A lone histidine, sitting just beyond a run of valines and leucines on one helix, was the most distinctive residue of the site, a polar ring beside a greasy surface rimmed with charges. It belonged to the target, a bacterial HD domain-containing protein, and the binder was a helical minibinder of 70 residues. All structures and changes in binding described here were predicted by a computational model, and none was observed in an experiment.

The target sequence was: MSFHHHEVVGAKMVAKRLKALRYDKQVVKDVARLVELHLRFHGYGDGAWTDSAVRRYVTDAGPLLERLHRLTRADCTTRNRRKAQRLRESYDDLERRIADLQEKEELDAVRPDLDGQQIMTILGIRPGPVVGRAYKHLLELRLDRGPVDEETARADLLAWWADQPESTS

The starting binder sequence was: MSLKEEFERILKSVREAVEGGDIEGGDEDIERLFELYEKIKKEGGNPEEIVKNPLDFVEVIFLYYKKKNQ

This is the structural model for those sequences.
């Protein structure tokens, strides 16, 4: 077993043992989420976090964000002092980026710039699965570009709609 | 000392070792934690009453194994 696969295997083993101990599904789910997200931090290394990546990190963590910070920082302790310092500095930078976006964009409350009723009205459709797909599309827009005004979101929604099978029926 | 009190004592000790960076000898403590958990469960204990915050237990176990294999 190589070292680059060990973290994934270790996480699966821990989750499996905890499930056997009959922790509820939410605890098991939260553990898997925390492990996945801390690996995402290590996957970026010293690389540039885009604002979109930062928004996705925070949004995916949700209520686990503070615990994720603690877990990832505890994981950055290592016998290689130069590596440990680089990891600490990288995480300090990430937290500064998070704080900046939270201040500018209310990042903890990210949602699409149009709600479900607006989607149905703009597209002329009734409630159904396609509304959910439109919602997810607009959420991706919000994560990619930050807040946009209603006119921009509407234009993007209509462009997306033109490519959907339902728009030609 | 009750099984639950022993569990909490050992968990605290392992957490301090993981955060302090010296985890030598921790394998026995980890296995004792799982053994105690199973004993408490077999005595009819509610799993949610064994650990105040399950994520704290999970974090310690995860960090321990990750650091052990570094």
């Amino acid at each position: 077993m190589s070292f680059h696969h060990h973290e994934v295997v270790g996480a699966k083993m821990v989750a499996k043992r905890l499930k056997a101990l009959r922790y509820d599904k939410q605890v098991v789910k939260d553990v898997a989420r925390l492990v996945e997200l801390h690996l995402r931090f290590h996957g970026y290394g010293d690389g540039a976090w885009t604002d979109s990546a930062v928004r996705r990190y925070v949004t995916d963590a949700g209520p686990l964000l503070e615990r994720l910070h603690r877990l990832t920082r505890a994981d950055c302790t290592t016998r290689n002092r130069r590596k440990a310092q680089r990891l600490r500095e990288s995480y300090d930078d990430l937290e500064r980026r998070i704080a900046d976006l939270q201040e500018k964009e209310e990042l903890d409350a990210v949602r699409p710039d149009l709600d479900g009723q607006q989607i149905m009205t703009i597209l002329g459709i009734r409630p159904g699965p396609v509304v959910g797909r439109a919602y997810k599309h607009l959420l991706e827009l919000r994560l990619d570009r930050g807040p946009v005004d209603e006119e921009t979101a509407r234009a993007d929604l209509l462009a997306w709609w033109a490519d959907q099978p339902e728009s030609t029926s | 000392m009750s099984l639950k009190e022993e569990f909490e004592r050992i968990l605290k000790s392992v957490r301090e070792a993981v955060e302090g960076g010296d985890i030598e000898g921790g394998d026995e403590d980890i296995e004792r934690l799982f053994e105690l958990y199973e004993k408490i469960k077999k005595e009819g204990g509610n799993p949610e009453e064994i650990v105040k915050n399950p994520l704290d237990f999970v974090e310690v176990i995860f960090l321990y194994y990750k650091k052990k294999n570094q």

In the starting model, the binder's third helix made most of the interface. Its V58, I61, F62 and L63 lay against a largely nonpolar stretch that included target V14, L18, V31, V35 and L71, with F62 also meeting that histidine, the target's H38. The binder's second helix covered target R17, L21 and Y23. Each mutant was built on, and compared with, the best design up to that point, called the parent sequence.

The first mutant carried G21->E/E59->F/Y65->H, and its predicted binding was diminished. In the parent sequence, binder E59 had rested against target L71 and formed a salt bridge with target R67, which phenylalanine could not do. Binder G21 had no lasting contact, and Y65 only grazed target V14 and R17. The mutant could not be placed reliably on the target, so no one substitution could be blamed.

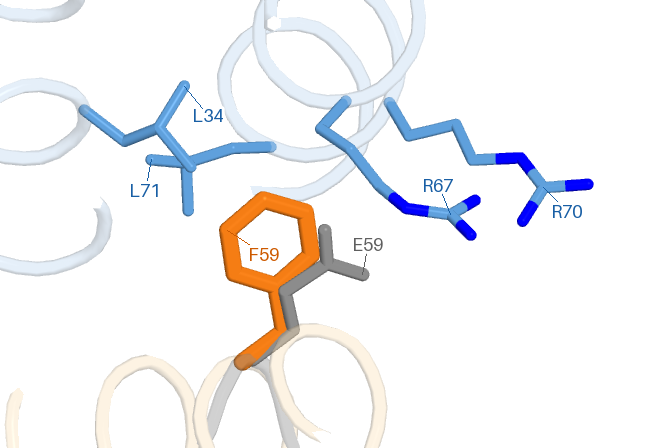
E59->F is shown near target L34, R67, R70 and L71, with the old side chain gray, the new one orange and the target's residues blue. Here and below, any dashes link polar atoms that lie close in one sampled model; the text counts only contacts that most of the models share.

Following F62->Y, the binder was predicted to bind more tightly. The phenylalanine had lain against target V35 and H38. Tyrosine kept both contacts, reached target G10, A11 and V14, and formed a hydrogen bond to H38, while binder K66 lost its own bond to that histidine. A ring tipped with a hydroxyl plausibly suited a pocket with nonpolar walls and a polar partner inside. This mutant became the parent sequence.

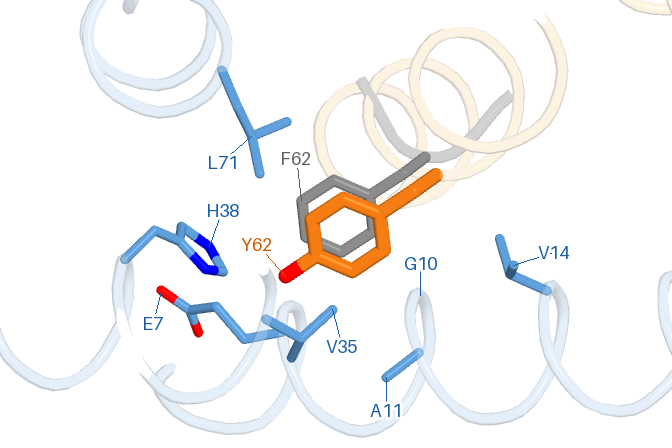
F62->Y is shown among target E7, G10, A11, V14, V35, H38 and L71.

Predicted binding with F34->D worsened. On the binder's second helix, F34 had covered target R17 and L21. Aspartate formed a salt bridge with R17 but no longer reached L21, and binder E31 lost its bridge to the same arginine. The substitution appeared to give up nonpolar contact merely to exchange one ion pair for another.

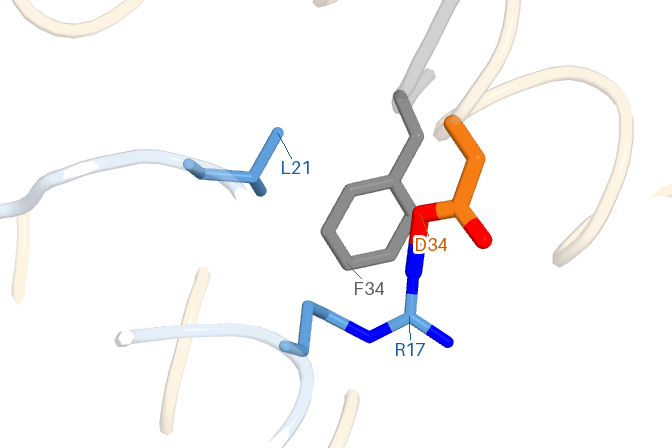
F34->D is shown beside target R17 and L21.

The modeled complex suggested that G21->E/K66->V loosened binding. Binder K66, late in the third helix, had formed salt bridges with target E7 and D75, whereas valine simply leaned against target H6 and E7. Binder position 21 only brushed a target loop before and after. Leaving the two acids without their lysine was the likelier cost, although the substitutions were not tested separately.

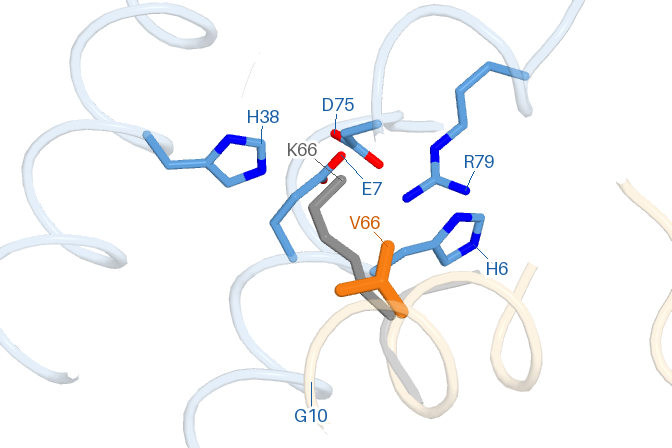
K66->V is shown with target H6, E7, G10, H38, D75 and R79.

When V18->T/L55->N/I61->D was introduced, predicted binding declined sharply. Binder L55 had lain against target D30 and R67, while V18 lightly touched target A74 and T77, and I61 skimmed target V14. The model found no dependable arrangement for the mutant. All three substitutions made nonpolar side chains more polar, and a charge next to V14 may have been particularly costly, but their effects could not be separated.

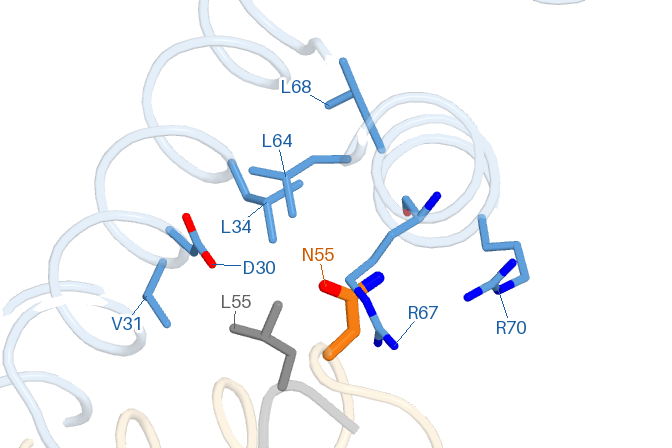
L55->N, laid onto the earlier design's pose, is shown near target D30, V31, L34, L64, R67, L68 and R70.

The next mutant combined E38->V/E59->Y/K66->H, and its predicted binding was greatly diminished. Binder E38 had only glanced off target A20 and L21, but E59 had been paired with target R67, and K66 with target E7 and D75. Tyrosine and a mostly neutral histidine would be poor replacements in those ion pairs. With the mutant's placement uncertain, that explanation remained a guess.

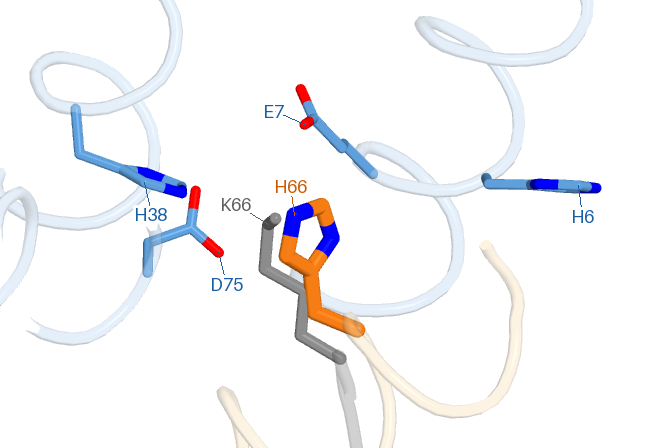
K66->H is shown with target H6, E7, H38 and D75.

Following L55->Y/E59->M, the binder was expected to hold the target more tightly. At the start of the third helix, Y55 kept the leucine's contacts with target D30 and R67, added target V27 and formed a hydrogen bond to D30. Binder M59 gave up the salt bridge to R67 and lay against target V31 and L71. Binder D56 also lost its bridge to R67, and Y62 its bond to target H38. Fuller nonpolar contact and the new hydrogen bond apparently outweighed these losses, though neither substitution could claim the credit alone. Both were carried forward.

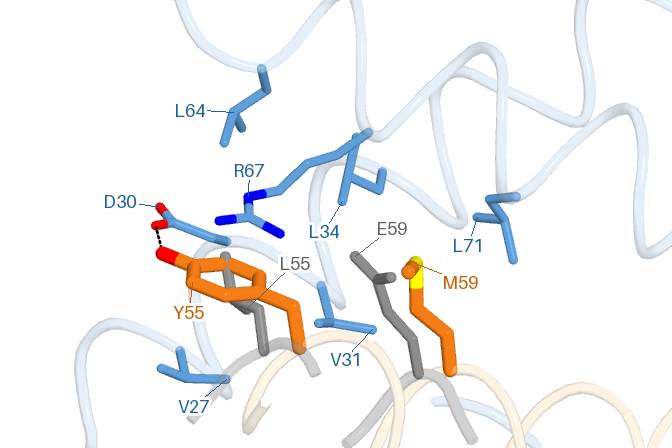
L55->Y/E59->M is shown among target V27, D30, V31, L34, L64, R67 and L71.

Computed binding with G26->F/V58->P/I61->L improved. Binder position 26 stayed clear of the target, and P58 touched the same target residues as the valine had, L18, Y23 and V31. Proline is often tolerated in a helix's first turn, where its missing backbone hydrogen matters less. Leucine at binder position 61 met target L18, where isoleucine had met V14, and binder Y62 regained its bond to target H38. The helix may have settled differently, but the contacts did not single out a cause. All three substitutions entered the parent sequence.

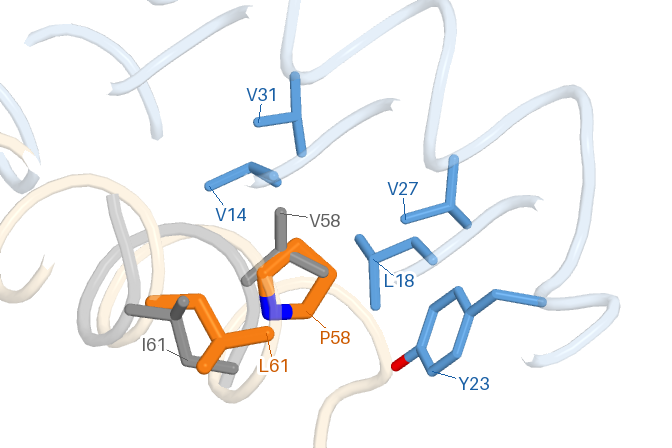
V58->P/I61->L is shown against target V14, L18, Y23, V27 and V31.

The modeled complex suggested that Y55->G/K66->R loosened binding considerably. Binder R66 preserved the lysine's salt bridges to target E7 and D75. Glycine, however, surrendered the tyrosine's contacts with target V27 and D30 and scarcely reached R67. Nearby, binder N53 and P54 lost their hydrogen bonds to target R67 and Y23, respectively. Removing the ring, and putting a flexible residue at the head of the helix, seemed the more probable cause.

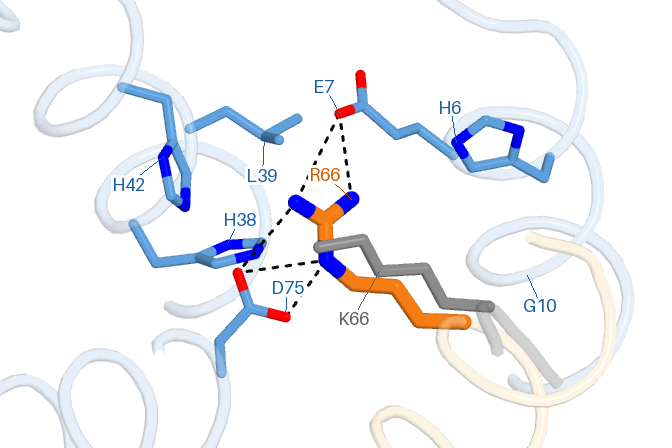
K66->R is shown with target H6, E7, G10, H38, L39, H42 and D75.

When Y65->F was introduced, predicted binding held about steady. Both rings rested on target M13, V14 and R17, and only the tyrosine's hydrogen bond to R17 disappeared. That bond evidently added little, perhaps because water could serve the arginine equally well. The parent sequence kept its tyrosine.

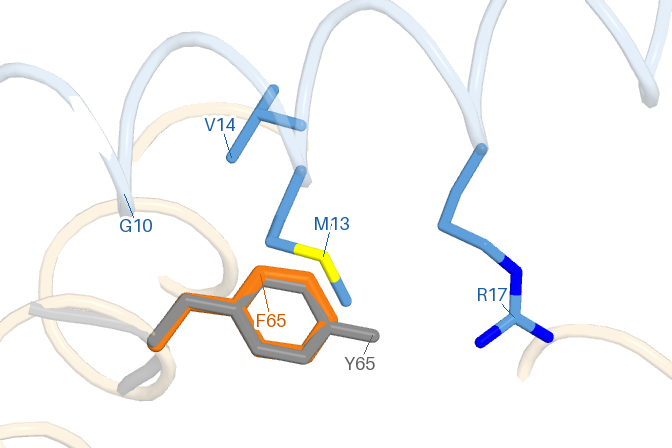
Y65->F is shown beside target G10, M13, V14 and R17.

Another mutant carried P54->W alone, and its predicted binding was diminished. In the loop before the binder's third helix, tryptophan kept the proline's backbone hydrogen bond to target Y23 and added contacts with target D24 and V27. Binder F57 and L61, however, both lost touch with target L18. The bulky ring may have gained its contacts at the rim by lifting the helix away from the nonpolar center.

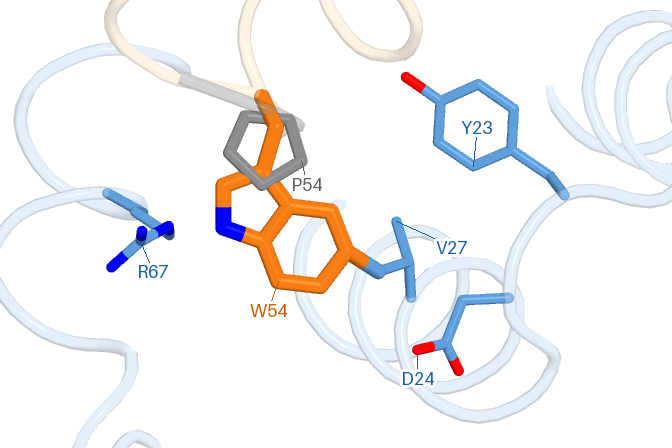
P54->W is shown near target Y23, D24, V27 and R67.

Following P58->W, the binder was predicted to bind less tightly. Tryptophan kept the proline's contacts with target L18 and V31, left Y23 and extended to V14 and V35. New polar contacts appeared at target T77 and R79, but binder E38 and K41 lost their hold on target L21, and binder N53 its bond to target R67. This redistribution suggested that the ring was too large for the space and had shifted the whole binder.

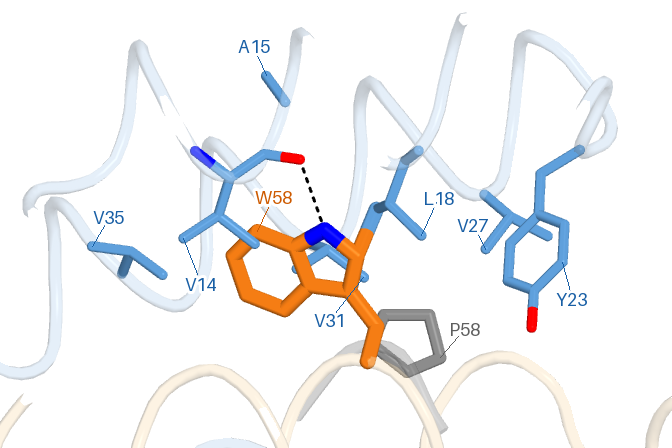
P58->W is shown among target V14, A15, L18, Y23, V27, V31 and V35.

Predicted binding with V51->N/M59->E/Y62->D worsened greatly. Binder position 51 lost only a faint contact with target Y23, and the returning E59 restored the salt bridge to target R67. Binder D62 still formed a hydrogen bond to target H38 and touched V35, but it abandoned the tyrosine's contacts with target E7, G10, A11 and L71. Binder F57 and L61 also left target L18. Although three substitutions were involved, the likeliest reading was that a bond to the histidine could not compensate for an underfilled pocket holding a charge.

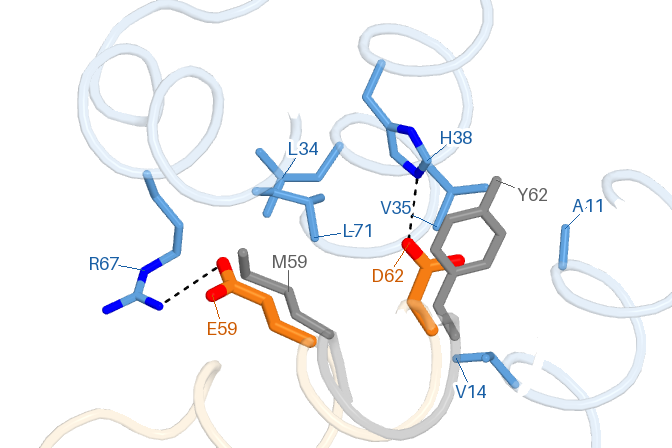
M59->E/Y62->D is shown with target A11, V14, L34, V35, H38, R67 and L71.

The modeled complex suggested that G21->E/I30->V/K39->E left binding essentially unchanged. Binder positions 30 and 39 had no lasting contact in either form. Where the glycine had only grazed the target, binder E21 formed hydrogen bonds along the target loop of T77, T78 and R79, while binder V18 lost its backbone bond to T77. The added contacts brought no evident gain, possibly because such exposed bonds compete with water. The parent sequence was retained.

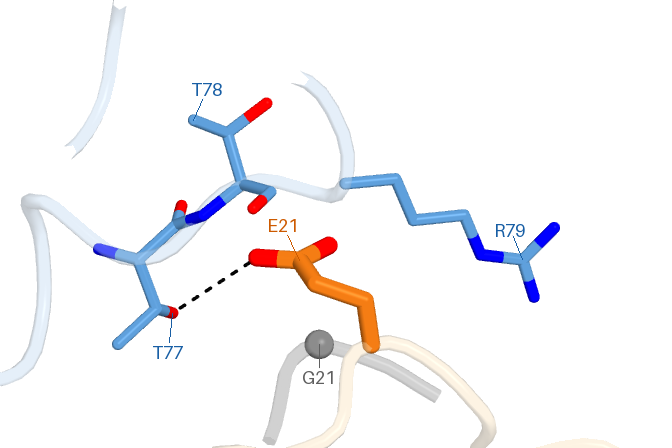
G21->E is shown beside target T77, T78 and R79.

When Y55->Q was introduced, predicted binding declined. Glutamine kept the hydrogen bond to target D30 and touched target L34, but lacked the ring's contacts with target V27 and R67. Binder P54 lost its bond to target Y23, and binder F57 and L61 slipped off target L18. This single substitution implied that the tyrosine's broad ring mattered beyond its ability to bond to D30.

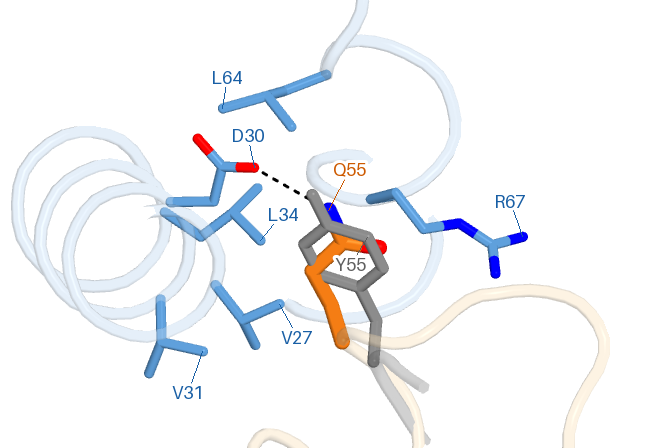
Y55->Q is shown among target V27, D30, V31, L34, L64 and R67.

With K66->R/K67->L, predicted binding was largely unaffected. Binder R66 kept the salt bridge to target D75, lost the one to E7 and gained a hydrogen bond to target T78, while approaching the like charge of target R79. Binder L67 exchanged the lysine's hydrogen bonds to target T77 for contact with T78. The tolerance of arginine here supported the inference that glycine had caused the loss in Y55->G/K66->R. Neither substitution was kept.

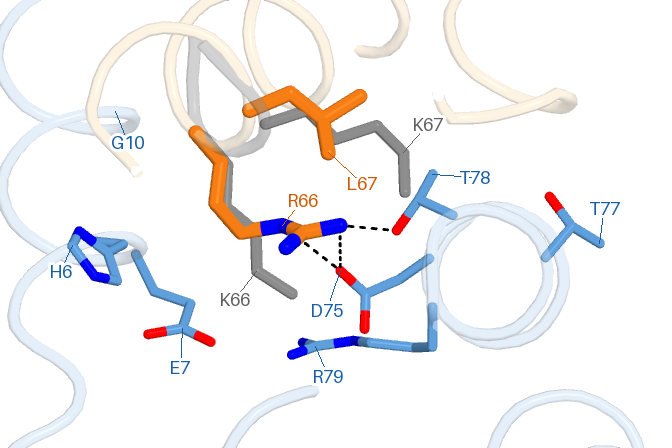
K66->R/K67->L is shown with target H6, E7, G10, D75, T77, T78 and R79.

Following P54->L, the binder was expected to bind about as tightly as the parent sequence. Leucine kept the backbone hydrogen bond to target Y23 and settled against Y23 and V27, while binder V18 lost its bond to target T77. Unlike tryptophan, it left the binder's contacts with target L18 intact, suggesting room for a side chain of moderate size. The proline stayed.

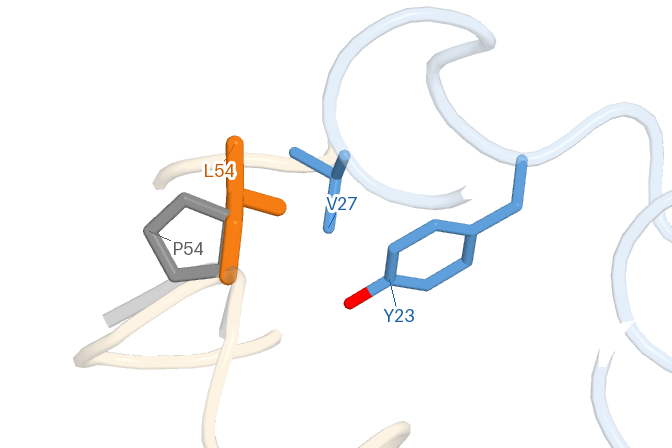
P54->L is shown next to target Y23 and V27.

The best design overall therefore carried G26->F/L55->Y/V58->P/E59->M/I61->L/F62->Y. It was predicted to bind far better than the starting binder, and its interface was modeled with confidence.

Its sequence was: MSLKEEFERILKSVREAVEGGDIEGFDEDIERLFELYEKIKKEGGNPEEIVKNPYDFPMVLYLYYKKKNQ

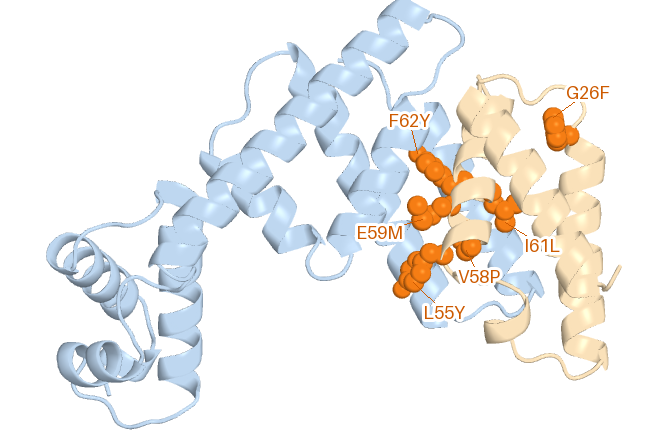
The whole final complex is shown with the target pale blue, the binder pale orange and the side chains that differ from the start as orange spheres.

Taken together, the predictions favored a third helix fitted closely to the target's nonpolar surface, with tyrosines at binder positions 62 and 55. The first filled the pocket at target H38, and the second covered target V27 and R67 while bonding to D30. They favored a compact residue at binder position 58 and were consistent with nonpolar side chains at 59 and 61, facing target L71 and L18, though methionine and leucine were only introduced alongside other substitutions. They also supported phenylalanine at binder position 34 over target R17 and L21, and a positive charge at 66 near target E7 and D75. At binder position 65 either ring served, and extra polar contacts at the target's T77 loop brought no clear predicted gain. The things to avoid, by these predictions, were tryptophan at binder positions 54 and 58, and trading the rings at 34, 55 or 62 for smaller polar side chains, even when a hydrogen bond or salt bridge came with the trade.